Target, FERM domain-containing protein 4B-like: MTEGRLCQVQLLEDRKLELLVQQRLLSYELLDLVSSHFNLKEKEFFGIAFCDDNGQRKWLQMDRRVLEHDFSKKSGPIALNFLVRFYLESITQLKDITTVELFFLNAKSAVYNGIIEVESENVFKLAANALQEAKGDYTR

Starting minibinder: SERERLKNLGLNVFGAALAGLGITPRQFLSVSEDYLDRLGRELDASFARARTAEEVIDVGVEHAQRFADYYRRENQ

The predicted pose of the binder on its target:
Amino acid sequence: MTEGRLCQVQLLEDRKLELLVQQRLLSYELLDLVSSHFNLKEKEFFGIAFCDDNGQRKWLQMDRRVLEHDFSKKSGPIALNFLVRFYLESITQLKDITTVELFFLNAKSAVYNGIIEVESENVFKLAANALQEAKGDYTR
Amino acid sequence: SERERLKNLGLNVFGAALAGLGITPRQFLSVSEDYLDRLGRELDASFARARTAEEVIDVGVEHAQRFADYYRRENQ
């Protein structure tokens, strides 16, 4: 009888947090653990995502147990992602520097890793052009 | 929804563009609350009017450039 499952939570950098997740752990408790790692206060803007067997991204439901979700049937550790979930009407209402830092990291990941559901090549070209122009201005 | 997806795309482009322009999280939060409130309202209005991914990308980039210009002017 397995009392827990090994999970790898991909953080917004190249780091992963590996956790043994027990059957009774609720999803908001996992979010609290990950948020504590960052010393994040405004955790309401974030969530934990997984991909099912069809490659569809789904969010852990905060009031459900982590291990009750329909994870991919692949063997090995459960792959999870810590991501921005609830985009504000205005990003400018963030109050804490840690929250803004995580938003910037999430934004960079979304643009450069093709998480956004538009033509990735066009998005990367537009972002790259803006970054190249800005780099030129900045180096002056 | 489709509109929410476009808004999220635009906000991600805005954040990525700010980072590419060298704006740190501390610098972003250092401007006045009045300026941030106006920026937020302009972003919301512009994203609400946009109909395509290209439009929200343009909105994100343009506002990031405006922020960087404003920040440099105010901190000379």

All structures and outcomes here were computed, and none has been confirmed by experiment.

## Step 1: A16D+G40A

Under A16D+G40A, the binder's predicted affinity fell sharply. Binder A16 had rested against target K108 and V111, while G40 had grazed target E89, S90 and T92. The variant could not be placed reliably, perhaps because of a charge beside the valine or crowding at position 40. The starting design remained the template.

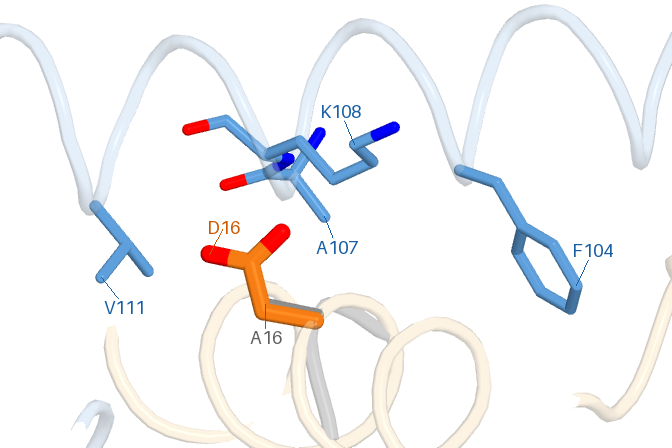
A16D is overlaid on the earlier pose, with the old side chain gray, the new one orange, and target F104, A107, K108 and V111 blue. Dashes in these pictures mark polar contacts in a single prediction; the text follows the consensus of the predictions, so the two can differ.

## Step 2: K7E+G40A

The model suggested that K7E+G40A left affinity far lower than before. Binder K7 had formed a salt bridge with target E89, which glutamate would probably repel. No dependable pose emerged, and G40A may have shared the blame.

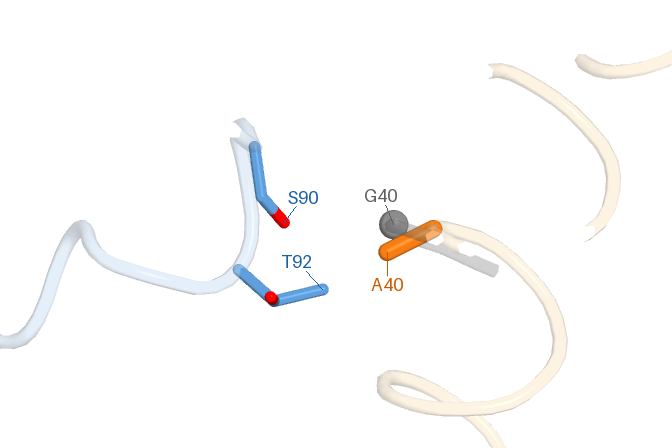
G40A is shown beside target S90 and T92.

## Step 3: N12V+V61M

Variant N12V+V61M showed a large loss in predicted affinity. Binder N12 had hydrogen-bonded to target Y87, which a valine side chain cannot do, and V61 had touched target A130. The missing bond was a plausible cause, but the variant's placement was too uncertain to tell.

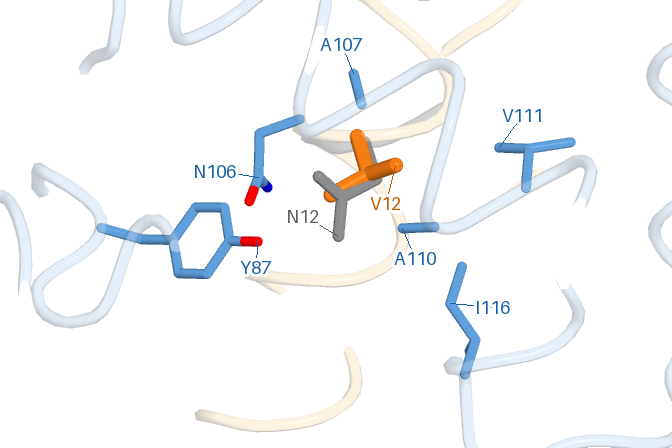
N12V is overlaid on the earlier pose near target Y87, A107 and A110.

## Step 4: L21Y+D44F

With L21Y+D44F, computed affinity dropped steeply. Binder L21 had skimmed target A134 and Y138, and D44 had sat near the like charge of target E89. Any relief of that repulsion was apparently outweighed, possibly by aromatic bulk, though there was no trustworthy pose to inspect.

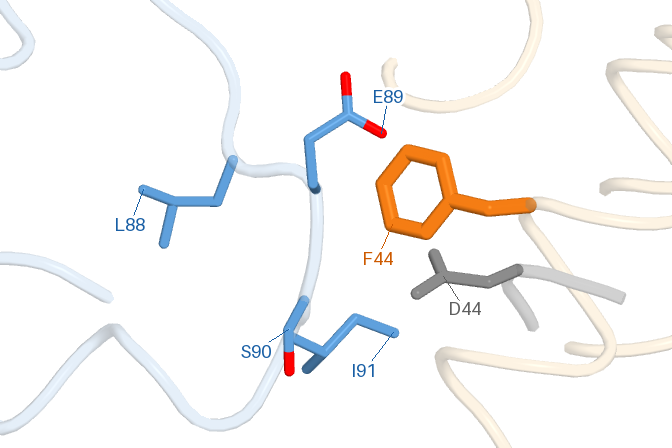
D44F is shown with target L88, E89, S90 and I91.

## Step 5: P25M+A53L

The model put affinity much lower after P25M+A53L. Binder P25 had nestled against target V100, E101 and F104, whereas A53 had no consistent contact. The variant found no convincing pose, perhaps because proline's compact, rigid ring suited that patch.

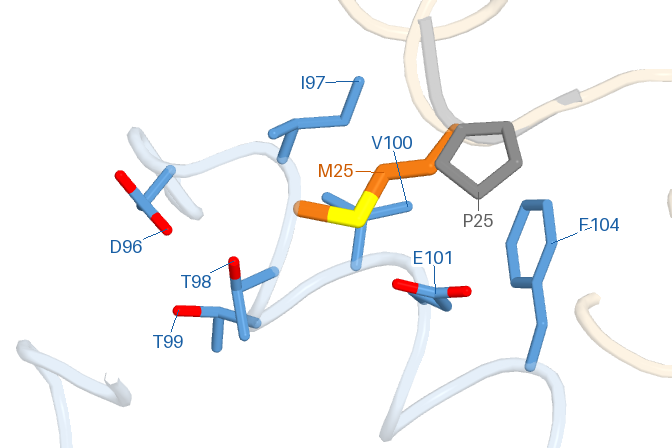
P25M is overlaid on the earlier pose near target V100, E101 and F104.

## Step 6: F14L+G15L

F14L+G15L brought a large gain in predicted affinity and became the template. Binder G15 had only brushed target F104 and A107, but L15 lay against both and reached target F103. Binder position 14 loosened its contact with target I91. Filling a hydrophobic gap at position 15 seemed the likelier benefit, and leucine also favors a helix more than glycine does.

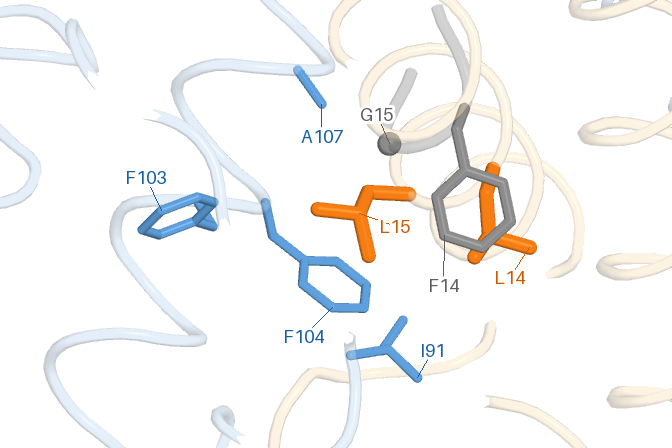
F14L+G15L is shown among target I91, F103, F104 and A107.

## Step 7: F28G+L29P

Under F28G+L29P, modelled affinity plunged. Binder F28 had covered target I91 and F104, and L29 had met target I97 and V100. No reliable complex was predicted. Both swaps removed hydrophobic surface and could have disrupted the binder's second helix.

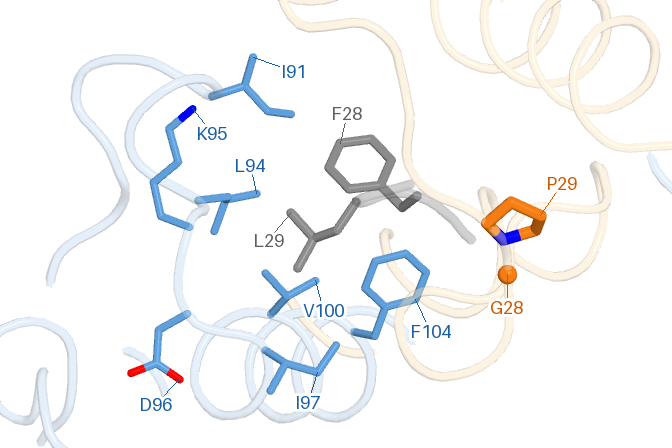
F28G+L29P is overlaid on the earlier pose near target I91, I97, V100 and F104.

## Step 8: I23F+P25V

The model indicated that I23F+P25V left affinity far below the template's. Binder I23, in a loop, had lightly touched target F104, and P25 had fitted against target V100, E101 and F104. Placement again became uncertain, consistent with a need for proline, although the larger loop residue could also have interfered.

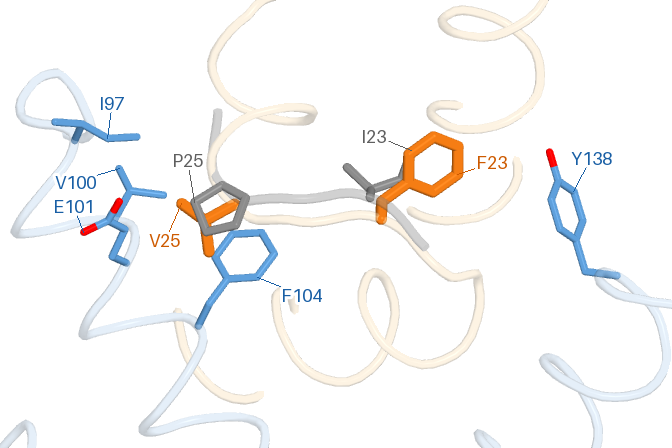
I23F+P25V is overlaid on the earlier pose near target V100, E101, F104 and Y138.

## Step 9: L14F+L36Y

Variant L14F+L36Y gained predicted affinity and was carried forward. Binder L36 had grazed target I91 and T92. Y36 leaned on target T92 and hydrogen-bonded to the backbone of target I91 and L94, probably supplying a polar anchor. The restored binder F14 made no steady contact, and its return suggested that the earlier F14L had been dispensable.

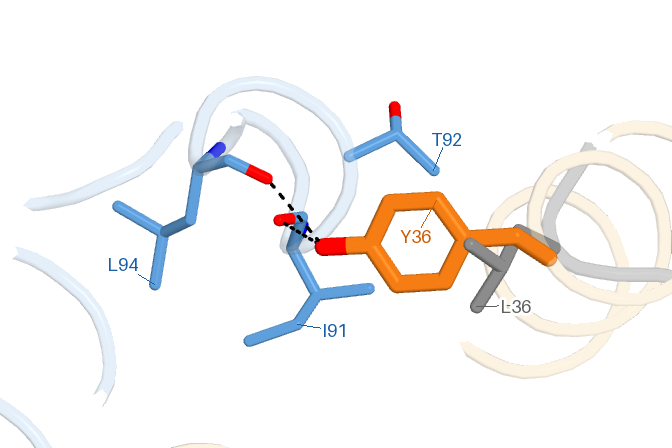
L36Y is shown with target I91, T92 and L94.

## Step 10: T24P+Y36F

With T24P+Y36F, predicted affinity moved downward. Binder F36 still met target T92 but lost the backbone hydrogen bonds, while position 24 skimmed target F104 before and after. This pointed to the value of the tyrosine hydroxyl, without excluding an effect of proline on the loop.

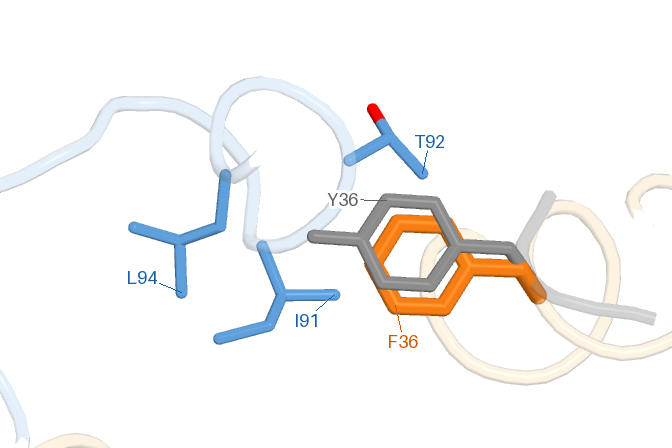
Y36F is shown beside target I91, T92 and L94.

## Step 11: L15E+L21E

The model suggested much weaker binding for L15E+L21E. Binder E15 stayed against target F103 and F104, trading target A107 for I91 as the pose shifted. Binder position 21 lost its contact with target Y138. Burying a carboxylate among hydrophobic side chains was probably costly despite the continued contact.

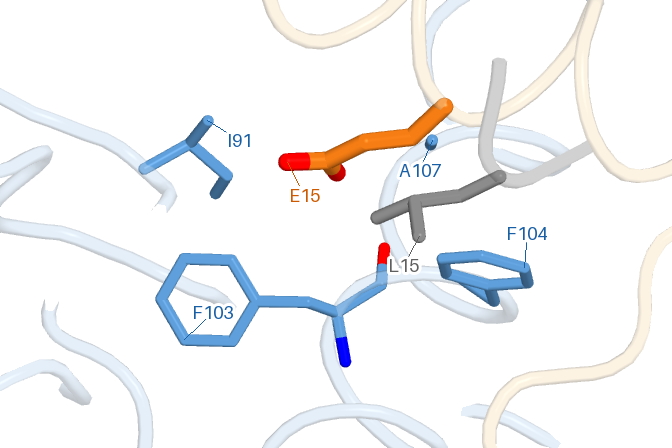
L15E is shown among target I91, F103, F104 and A107.

## Step 12: L11I+V61W

L11I+V61W produced a gain in computed affinity and became the template. Binder I11 kept leucine's contact with target I91 and added target Y87. Binder position 61 left target A130 and only brushed target N129. The pose shifted, bringing binder L29 and Y36 against target K95, and binder L39 against target T92. That reseating may have mattered more than any direct tryptophan contact, but neither swap was tested alone.

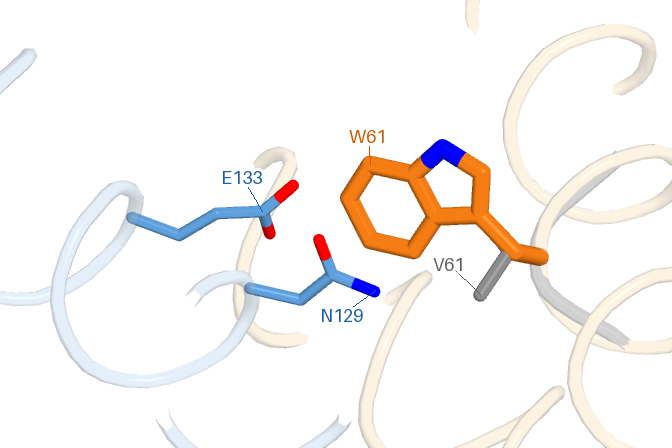
V61W is shown near target N129 and E133, with the old binder overlaid on the new pose.

## Step 13: N12Q+F28W

Under N12Q+F28W, expected affinity fell steeply. Binder Q12 hydrogen-bonded to target N106 instead of Y87, while W28 kept target F104 and added I91. In the altered pose, binder I11 lost target Y87 and I91. Either larger side chain may have displaced the first helix.

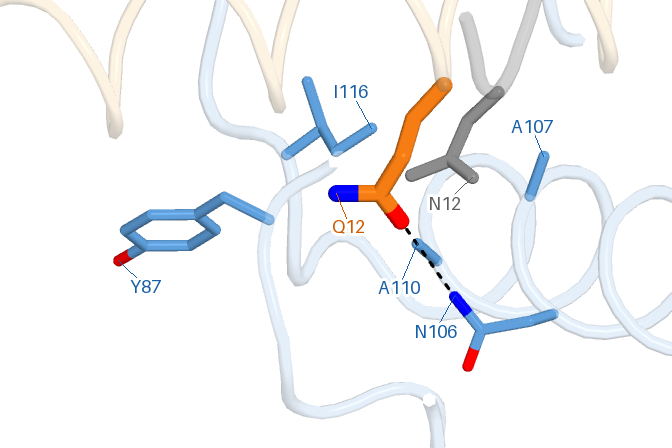
N12Q is shown with target Y87, N106 and A107.

## Step 14: A17K+I57W

The model placed A17K+I57W below the template in affinity. Binder position 17 went from no steady contact to grazing target N129. Binder position 57 kept target L126 and exchanged N122 for K125. The cost may have arisen elsewhere, since binder N12 lost its hydrogen bond to target Y87, and I11 left target Y87 and I91.

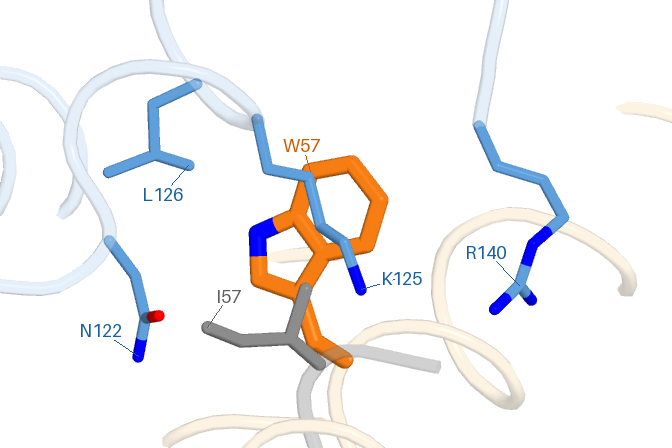
I57W is shown beside target N122, K125 and L126.

## Step 15: N8L+G40A

Variant N8L+G40A suffered a large loss in predicted affinity. Binder L8 lacked asparagine's contact with target Y87, and A40 sat more firmly on target T92 than glycine had. The pose moved, and binder I11 and N12 also parted from target Y87. As in steps 1 and 2, the added methyl may have acted as a wedge, though G40A was not isolated.

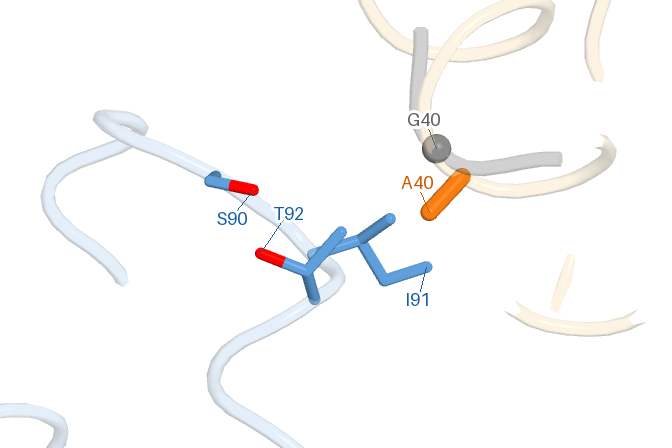
G40A is shown with target S90, I91 and T92.

## Step 16: N12F+A17K

With N12F+A17K, modelled affinity dropped sharply. Binder F12 gave up the hydrogen bond to target Y87 and lay against target V84, F103, N106, A107 and F124. Binder position 17, previously free, just reached target Y112. The ring's broader contact apparently did not compensate for a changed pose that pulled binder I11 off target Y87 and I91.

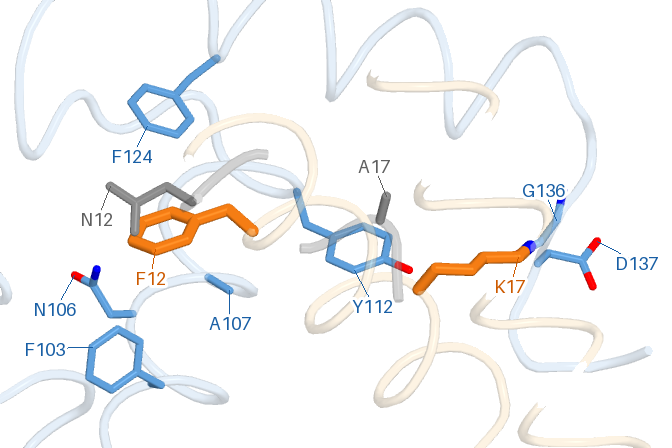
N12F+A17K is shown among target F103, N106, A107, Y112 and F124.

## Step 17: R26Y+F28I

The model suggested that R26Y+F28I left affinity lower than before. Binder positions 26 and 28 still touched target I97 and F104 respectively, so their own contacts did not explain the result. A shift in pose may have, since binder N12 lost its bond to target Y87, and I11 lost target Y87 and I91.

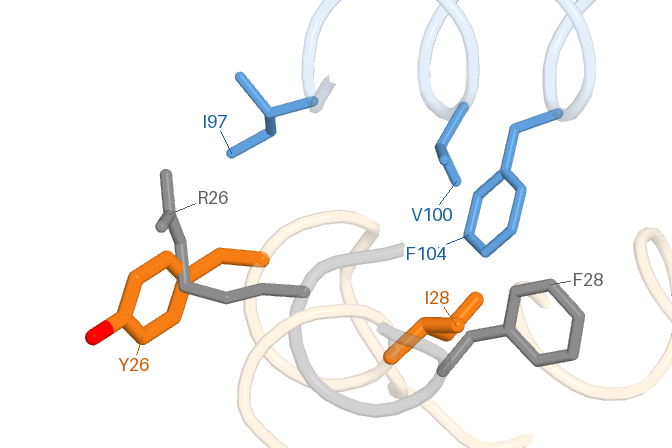
R26Y+F28I is shown with target I97, V100 and F104.

## The design and its lessons

The best design came from step 12 and had far higher predicted affinity than the start, with a confidently modelled interface. It carried L11I+G15L+L36Y+V61W.

Final sequence: SERERLKNLGINVFLAALAGLGITPRQFLSVSEDYYDRLGRELDASFARARTAEEVIDVGWEHAQRFADYYRRENQ

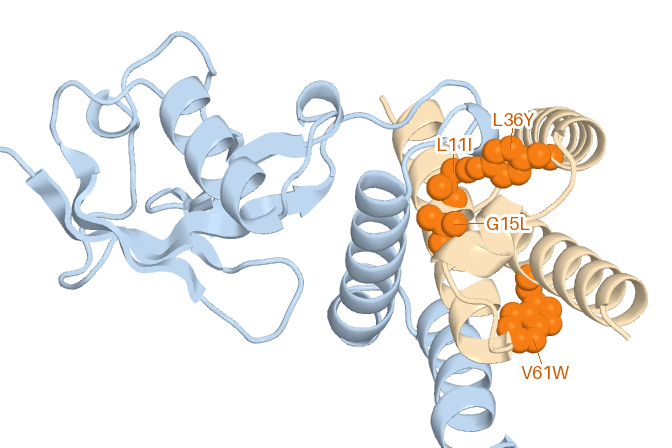
The final complex is shown with the target pale blue, the binder pale orange, and side chains that differ from the start as orange spheres.

The predictions favored a hydrophobic center with precisely placed polar anchors. At the center, binder L15 filled the space among target I91, F103, F104 and A107. Nearby, a compact P25 and hydrophobic F28 and L29 on the binder covered the patch around target I97, V100 and F104.

The favored anchors were asparagine at binder position 12, bonded to target Y87 and flanked by binder N8 and I11, and tyrosine at position 36, bonded to the backbone of target L94. The preferred designs also kept binder K7 near target E89 and binder G40 beside target T92.

Because every swap came paired with another, these assignments remained inferences. On that evidence, the predictions favored avoiding acidic residues on the binder's hydrophobic face, helix breakers at positions 28 and 29, and extra bulk that gained contacts at the expense of those with target Y87.